# Engineering a nanobody against a dienelactone hydrolase family protein

The target was a dienelactone hydrolase family protein from Alphaproteobacteria.

Target sequence: MPAERGWHAAIPVLILVGGADDWTGAEPCRGLAEAARAEGSPVELVVYPGAYHDFDAPNLPVRERRGLAYTVNQDGVAHVGTDPAAREDALRRVPAFLGR

Starting nanobody, numbered sequentially along the chain: QVQLQESGGGLVQAGGSLRLSCAASGTIFSIDYSGWYRQAPGKERELVAGIYSGGTTKYADSVKGRFTISRDNAKNTVYLQMNSLKPEDTAVYYCAVGEGSRGSSIVFAGYWGQGTQVTVSS

Predicted starting complex, target first:
Amino acid sequence: MPAERGWHAAIPVLILVGGADDWTGAEPCRGLAEAARAEGSPVELVVYPGAYHDFDAPNLPVRERRGLAYTVNQDGVAHVGTDPAAREDALRRVPAFLGR
Amino acid sequence: QVQLQESGGGLVQAGGSLRLSCAASGTIFSIDYSGWYRQAPGKERELVAGIYSGGTTKYADSVKGRFTISRDNAKNTVYLQMNSLKPEDTAVYYCAVGEGSRGSSIVFAGYWGQGTQVTVSS
């Protein structure tokens, strides 16, 4: 959803995404951040290298999902699972961001 | 967008209990994080308690063992049960949420309630 025209620019946004996310992908998030910033929205984007989709799950071993309708590689295959370092950062960063 | 309504504040004697509620309404896709914050006069706003959609919770050291955050997903409502209240807990309590987009771990900020006053008399 590219900055949805009419999106309220006064709302600060934090975007956290896995850099290896092969389901939704980091590139759409970069595009969203660029579009939001162009409209004056305060946006913070954090990309966690090596992390997949659902990286902030508490204890989800990394696994492959198949048969997905849309994936980055257009092959219906993506990975999900916890990235412990990324999760630890997210658990600290989100409450701090909202508290500002 | 998301609209938040806090309730449950008031005047209570030290040692007493209150339960704060934060009901979220409006166009909501997913709420990944909800948190309670407080600000006493002349002090910085501080995190009191937070809860993630997966159930993980965090608490300020000053409230551990006395306060409990919980969430009712069917009602899009987050609660703060405050027991063994102390005069030091006197503050305006604010609810904040981070809404996620489908298929990603995106947190939106800026959804804050108006606040509810909690006053604990000694």

All structures and binding outcomes described here were computed, and none was measured.

1. Swapped into the starting design, which served as the first parent sequence, the F108Y substitution was predicted to impair binding. It added a hydroxyl to an aromatic ring in the binder's CDR3 loop. Neither version could be placed reliably on the target, so no contact explained the decline.

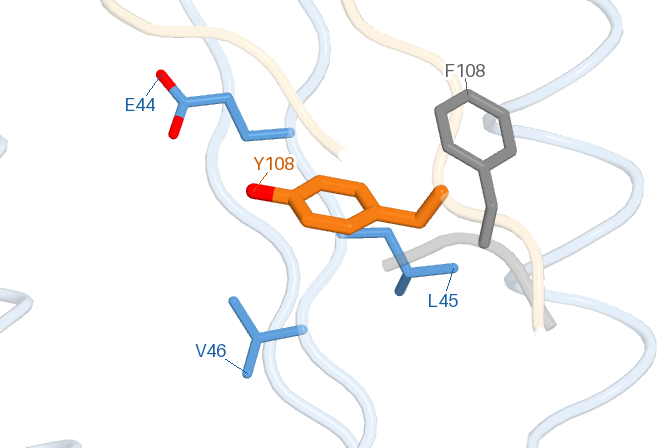
F108Y near target Glu44, Leu45 and Val46, with the old binder overlaid on the new pose, the old side chain in gray, the new one in orange and target residues in blue. Only one of the repeated predictions is pictured each time, with dashes for its possible hydrogen bonds; the text counts only contacts that most of the models share.

2. With Y52R, binding was expected to decrease relative to the parent sequence. A flexible, positively charged side chain replaced an aromatic one in CDR2, but the binding geometry remained too uncertain to show why this mattered.

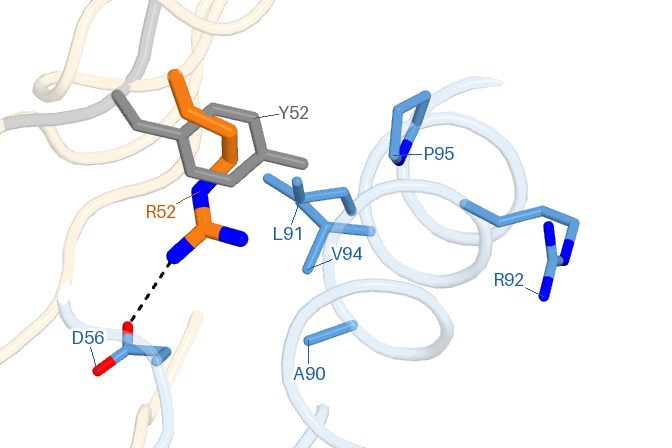
Y52R with target Asp56, Leu91, Val94 and Pro95.

3. For the G98F candidate, the predicted affinity declined. The substitution put a large ring where CDR3 had no side chain. Without a dependable model of either complex, the cause stayed open.

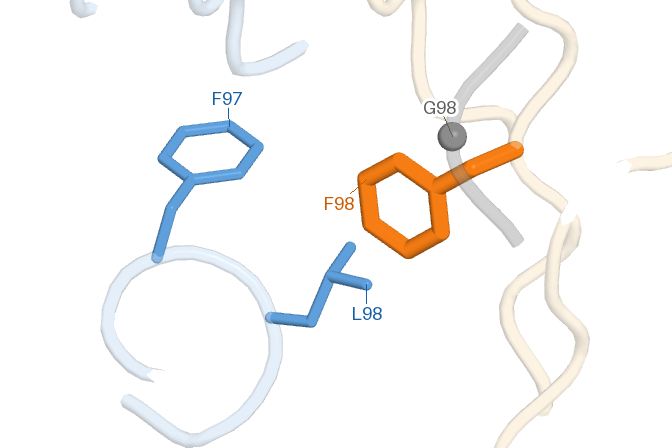
G98F beside target Phe97 and Leu98.

4. Introduced into the parent sequence, S104R left predicted binding about the same. This CDR3 position went from small and polar to long and charged, the binder's placement stayed unresolved, and serine was retained.

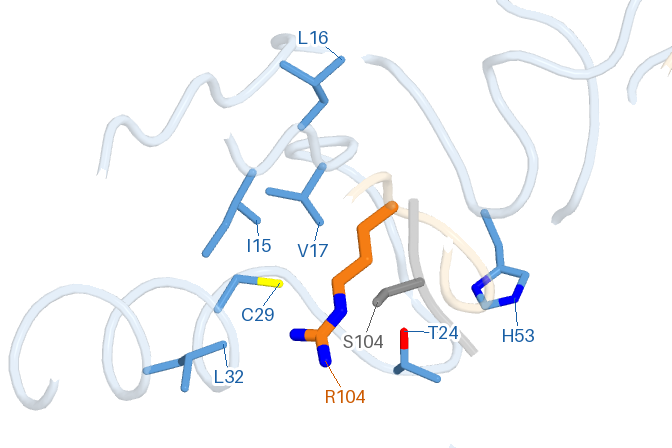
S104R with target Val17, Thr24, Cys29 and His53.

5. Once V107Y was made, binding was expected to fall below that of the parent sequence. A compact aliphatic side chain in CDR3 became a bulky aromatic one, with no trustworthy contacts to compare.

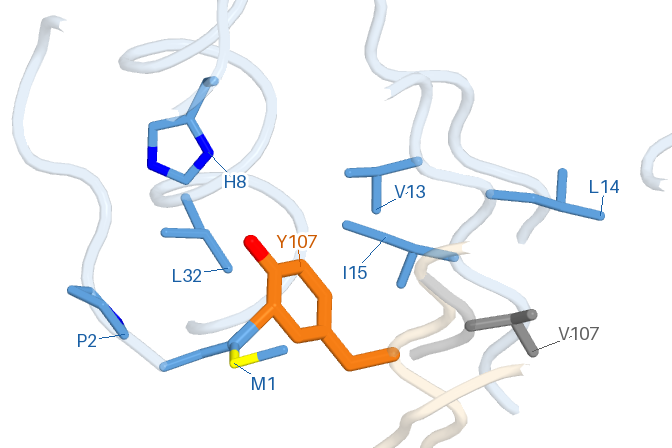
V107Y near target Val13, Leu14 and Ile15, with the old binder overlaid on the new pose.

6. For S105T, the computed affinity held roughly steady. Threonine added a methyl group to this CDR3 residue while preserving its hydroxyl. No clear binding mode emerged, and the starting design remained the parent sequence.

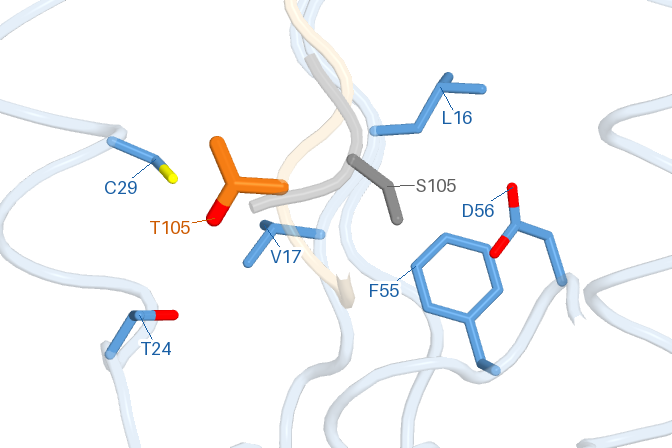
S105T with target Leu16, Val17, Phe55 and Asp56.

7. Placed in the parent sequence, Y33N weakened predicted binding. It exchanged an aromatic ring in CDR1 for a small amide, but both complexes were too uncertain to reveal what had been lost.

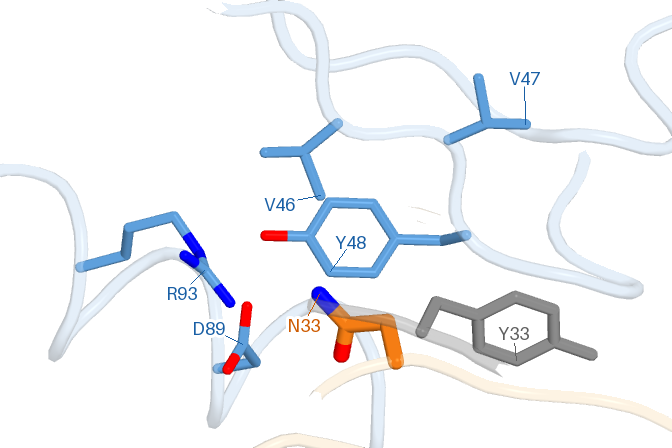
Y33N near target Val46, Tyr48 and Arg93, with the old binder overlaid on the new pose.

8. With G54Y, binding was expected to increase relative to the parent sequence. The binder, previously without a reliable placement, now adopted a defined pose. Its new Tyr54 in CDR2 hydrogen-bonded to target Asp54 and lay against Asp56, Ala57 and Pro58 of the same target loop. Tyrosine probably suited this loop because it offered both a broad ring for packing and a polar group for the aspartate. G54Y was carried forward.

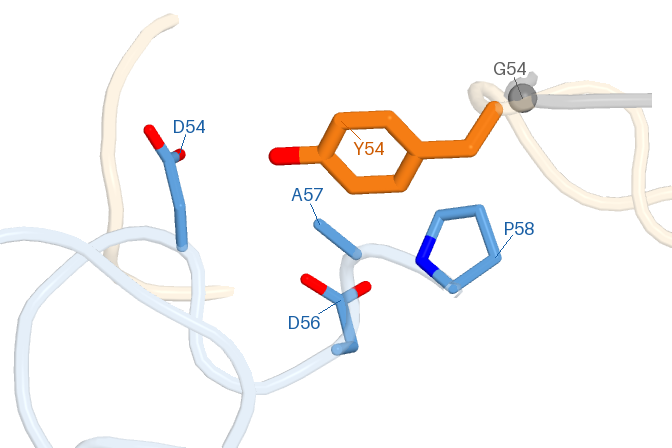
G54Y with target Asp54, Asp56, Ala57 and Pro58.

9. For the S105V candidate, the modelled affinity improved. Binder Ser105 had rested against target Val17, whereas Val105 packed against Leu16 in a shifted pose and took over the main-chain hydrogen bond to it from binder Ile106. Binder Ser53 and the Gly103 backbone gained hydrogen bonds to target Asp56 and Asp54, respectively, and binder Ser104 met Val17. Binder Tyr52 lost its hydrogen bond to target Leu91, and binder Lys58 its packing there. Valine's hydrophobicity and preference for extended backbone may have favored pairing with the target strand, although the similarly shaped threonine had been tried only before Tyr54 was present. S105V was kept.

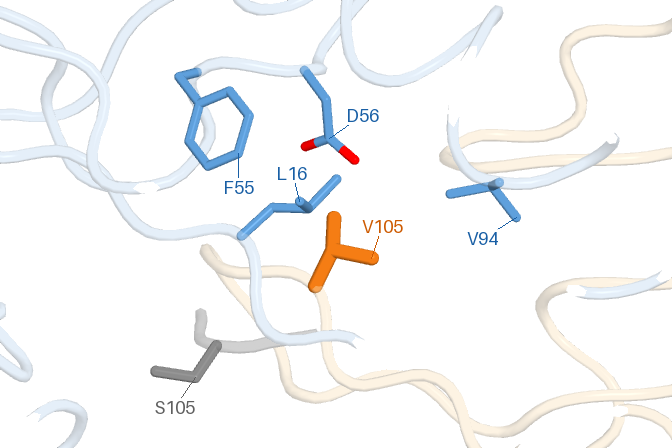
S105V with target Leu16, Phe55, Asp56 and Val94, with the old binder overlaid on the new pose.

10. Swapped into the parent sequence, G110A was predicted to impair binding. Like glycine, alanine at this CDR3 position only grazed target Leu98. Meanwhile, binder Ser53 lost its hydrogen bond to target Asp56, and binder Ser104 and Ala109 came away from target Val17 and Phe97. The added methyl apparently disturbed the fit and offered nothing in return.

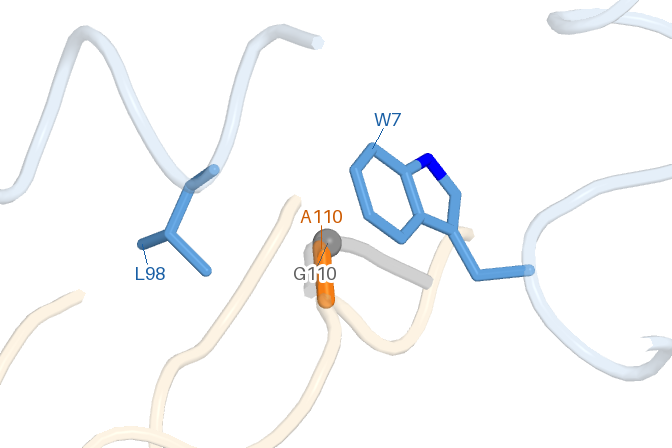
G110A with target Trp7 and Leu98.

11. With G110M, binding was expected to decrease relative to the parent sequence. Methionine packed against target Phe97 and Leu98, and binder Tyr52 regained its hydrogen bond to the Leu91 backbone. However, framework Tyr37 of the binder lost its packing against target Leu98 and Gly99, and the bond from binder Ser53 to target Asp56 disappeared again. The two substitutions suggested that position 110 needed glycine's small size or backbone freedom, and glycine stayed.

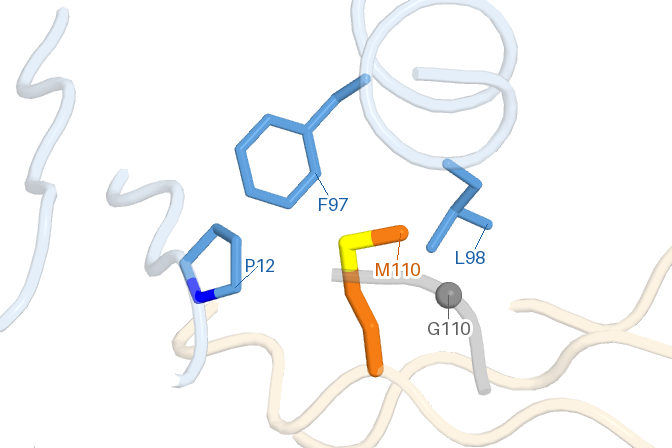
G110M with target Pro12, Phe97 and Leu98.

12. For S53F, the predicted affinity declined. Ser53 in CDR2 had hydrogen-bonded to target Asp56, while phenylalanine found no lasting partner. Among other rearrangements, binder Tyr52 and Ser104 lost their packing against target Val94 and Val17. A large nonpolar ring seemed a poor match for a site beside a carboxylate, and the candidate was set aside.

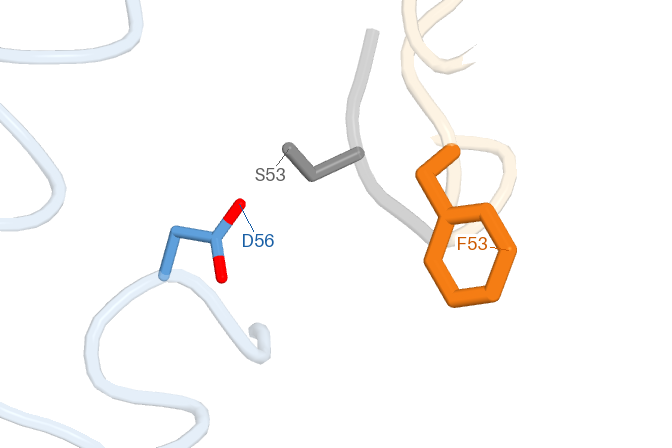
S53F beside target Asp56.

13. Introduced into the parent sequence, Y52K reduced modelled binding. Binder Tyr52 had covered Leu91, Val94 and Pro95 on a target helix. Lysine kept only Leu91 of these and formed a salt bridge with target Asp56, but binder Asp32 also came close to that like-charged aspartate. The salt bridge apparently could not offset the repulsion and lost packing. Together with the earlier Y52R result, this suggested that the site preferred a ring to a positive charge.

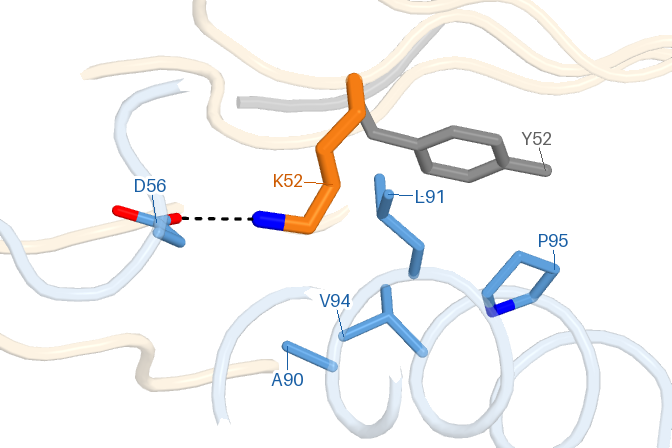
Y52K with target Asp56, Leu91, Val94 and Pro95.

14. Once A109R was made, binding was expected to rise above that of the parent sequence. Arginine preserved this CDR3 residue's main-chain hydrogen bond with target Pro12 and its contact with Phe97, though it no longer packed against Pro12. Binder Trp112, in the framework, gained contact with target Leu98. No new salt bridge appeared, and these small changes did not fully explain the gain. A109R joined the parent sequence.

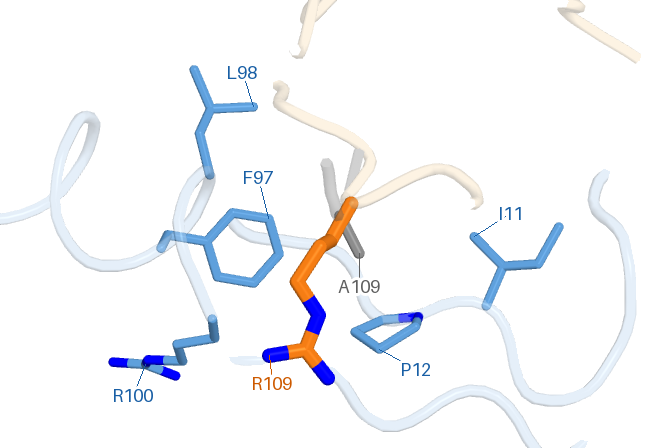
A109R with target Pro12, Phe97, Leu98 and Arg100.

15. For the reversion Y54G, the computed affinity declined sharply. Glycine gave up the hydrogen bond to target Asp54 and the packing along that loop, leaving only a glancing contact with Pro58. Despite some gains along the target helix, binder Tyr37 and Ser53 lost hydrogen bonds to target Gly99 and Asp56, and binder Ile106 left target Ile15. Tyr54 thus appeared to anchor the wider interface, and it was retained.

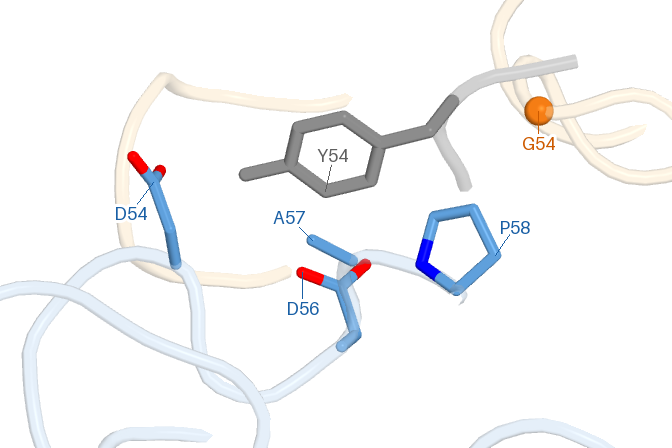
Y54G with target Asp54, Asp56, Ala57 and Pro58.

16. Swapped into the parent sequence, S104V boosted predicted binding. Serine had contacted target Val17, and valine held that contact while also reaching Thr24. Its branched, nonpolar side chain probably filled this space better. Arginine had brought no benefit here, although it was tried before the binder had a defined pose. S104V was carried forward.

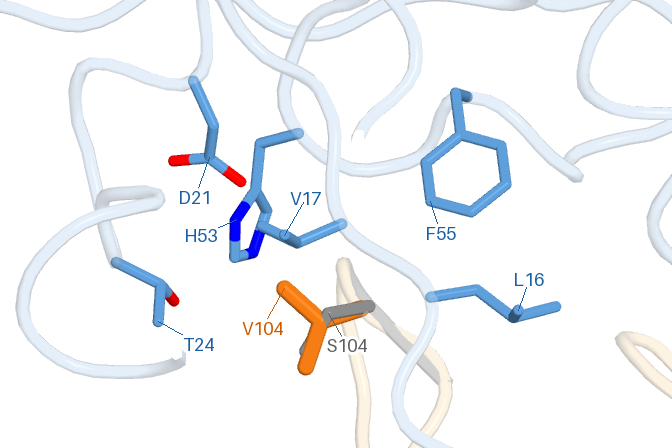
S104V with target Val17, Asp21, Thr24 and His53.

17. With G103Y, binding was expected to fall far below that of the parent sequence. Gly103 in CDR3 had used its backbone to hydrogen-bond with target Asp54, including that residue's main chain. Tyrosine lost this bonding and merely brushed target Thr24 and His53, while binder Val104 and Arg109 lost their packing against target Val17 and Leu98. The ring probably prevented the close approach that glycine allowed.

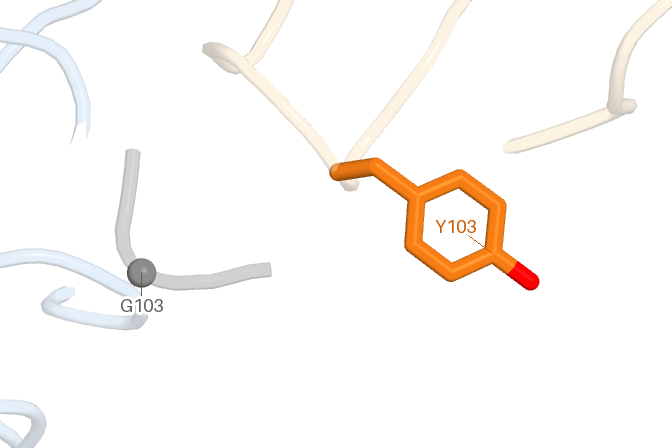
G103Y with the old binder overlaid on the new pose and no target residue near enough to be drawn.

18. For Y52W, the predicted affinity improved. Tryptophan kept the contacts with target Leu91 and Pro95, though not Val94. Binder Tyr33 gained packing against target Pro95 and Leu98, and binder Arg109 hydrogen-bonded to the Phe97 backbone. Binder Ser53 parted from target Asp56, and binder Trp112 from Arg100, so those contacts appeared dispensable. The larger ring may have seated the binder better along the helix, consistent with the poorer results for lysine and arginine. Y52W was kept.

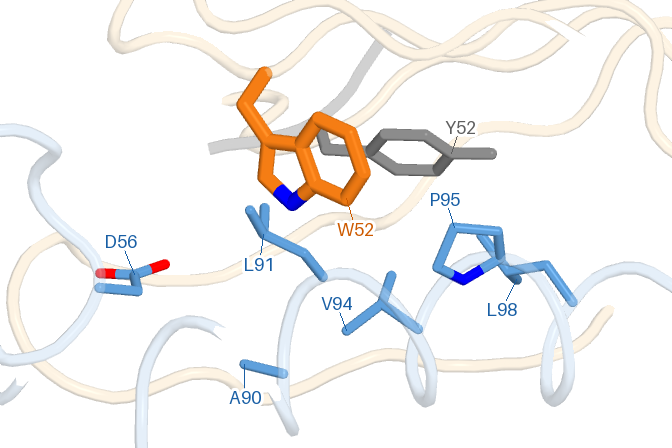
Y52W with target Leu91, Val94, Pro95 and Leu98.

19. Placed in the parent sequence, G103A was predicted to impair binding severely. Alanine lost glycine's backbone hydrogen bonding to target Asp54 and only skimmed Asp21, Thr24 and His53. Binder Val104 gained contact with target Cys29, but binder Ile106 left Ile15. Since both a methyl group and a tyrosine ring were very costly, the position probably required a close fit or backbone conformation available to glycine, which was retained.

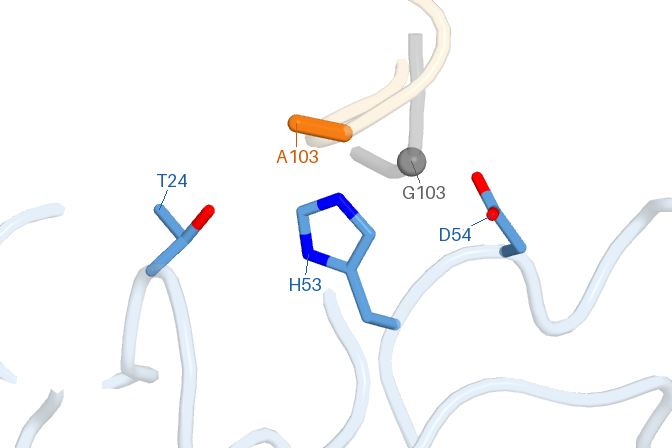
G103A with target Thr24, His53 and Asp54.

The best design overall carried Y52W/G54Y/S104V/S105V/A109R. It was predicted to bind far better than the starting nanobody, and its interface was modelled with confidence.

Final sequence: QVQLQESGGGLVQAGGSLRLSCAASGTIFSIDYSGWYRQAPGKERELVAGIWSYGTTKYADSVKGRFTISRDNAKNTVYLQMNSLKPEDTAVYYCAVGEGSRGVVIVFRGYWGQGTQVTVSS

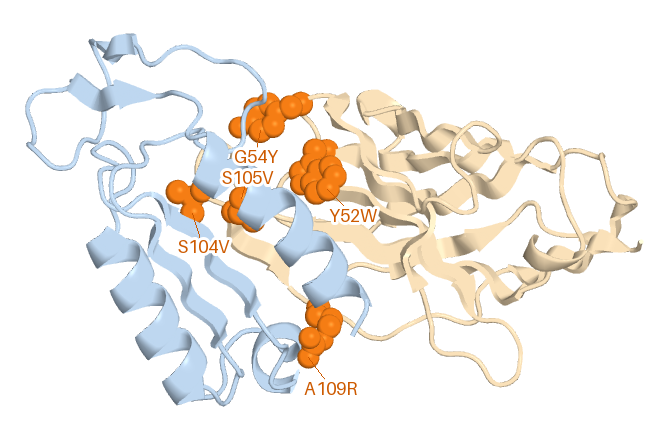
The final complex, with the target in pale blue, the binder in pale orange and the side chains that differ from the start as orange spheres.

The predictions favored a binder whose CDR3 ran alongside a target strand, with binder Val105, Val107 and Arg109 making main-chain hydrogen bonds to target Leu16, Leu14 and Pro12. Side chains along this stretch were mostly nonpolar. Valine was preferred to serine at 104 and 105, binder Ile106 met target Ile15, binder Val107 reached target Val94, Phe97 and Leu98, and binder Phe108 covered target Trp7, Ile11 and Val13. At 109, arginine was preferred to alanine despite lying near target Arg100.

The models also favored aromatic residues around this pairing. Binder Tyr54 held the target loop from Asp56 to Pro58, while binder Trp52, Tyr33, Tyr37 and Trp112 covered the helical surface from target Leu91 to Gly99. The changes most strongly disfavored in the binder were adding a side chain at Gly103 and removing the one at Tyr54. Smaller predicted penalties came from enlarging Gly110, putting a bulky nonpolar ring at 53, or trading the ring at 52 for a positive charge, even when that charge formed a salt bridge.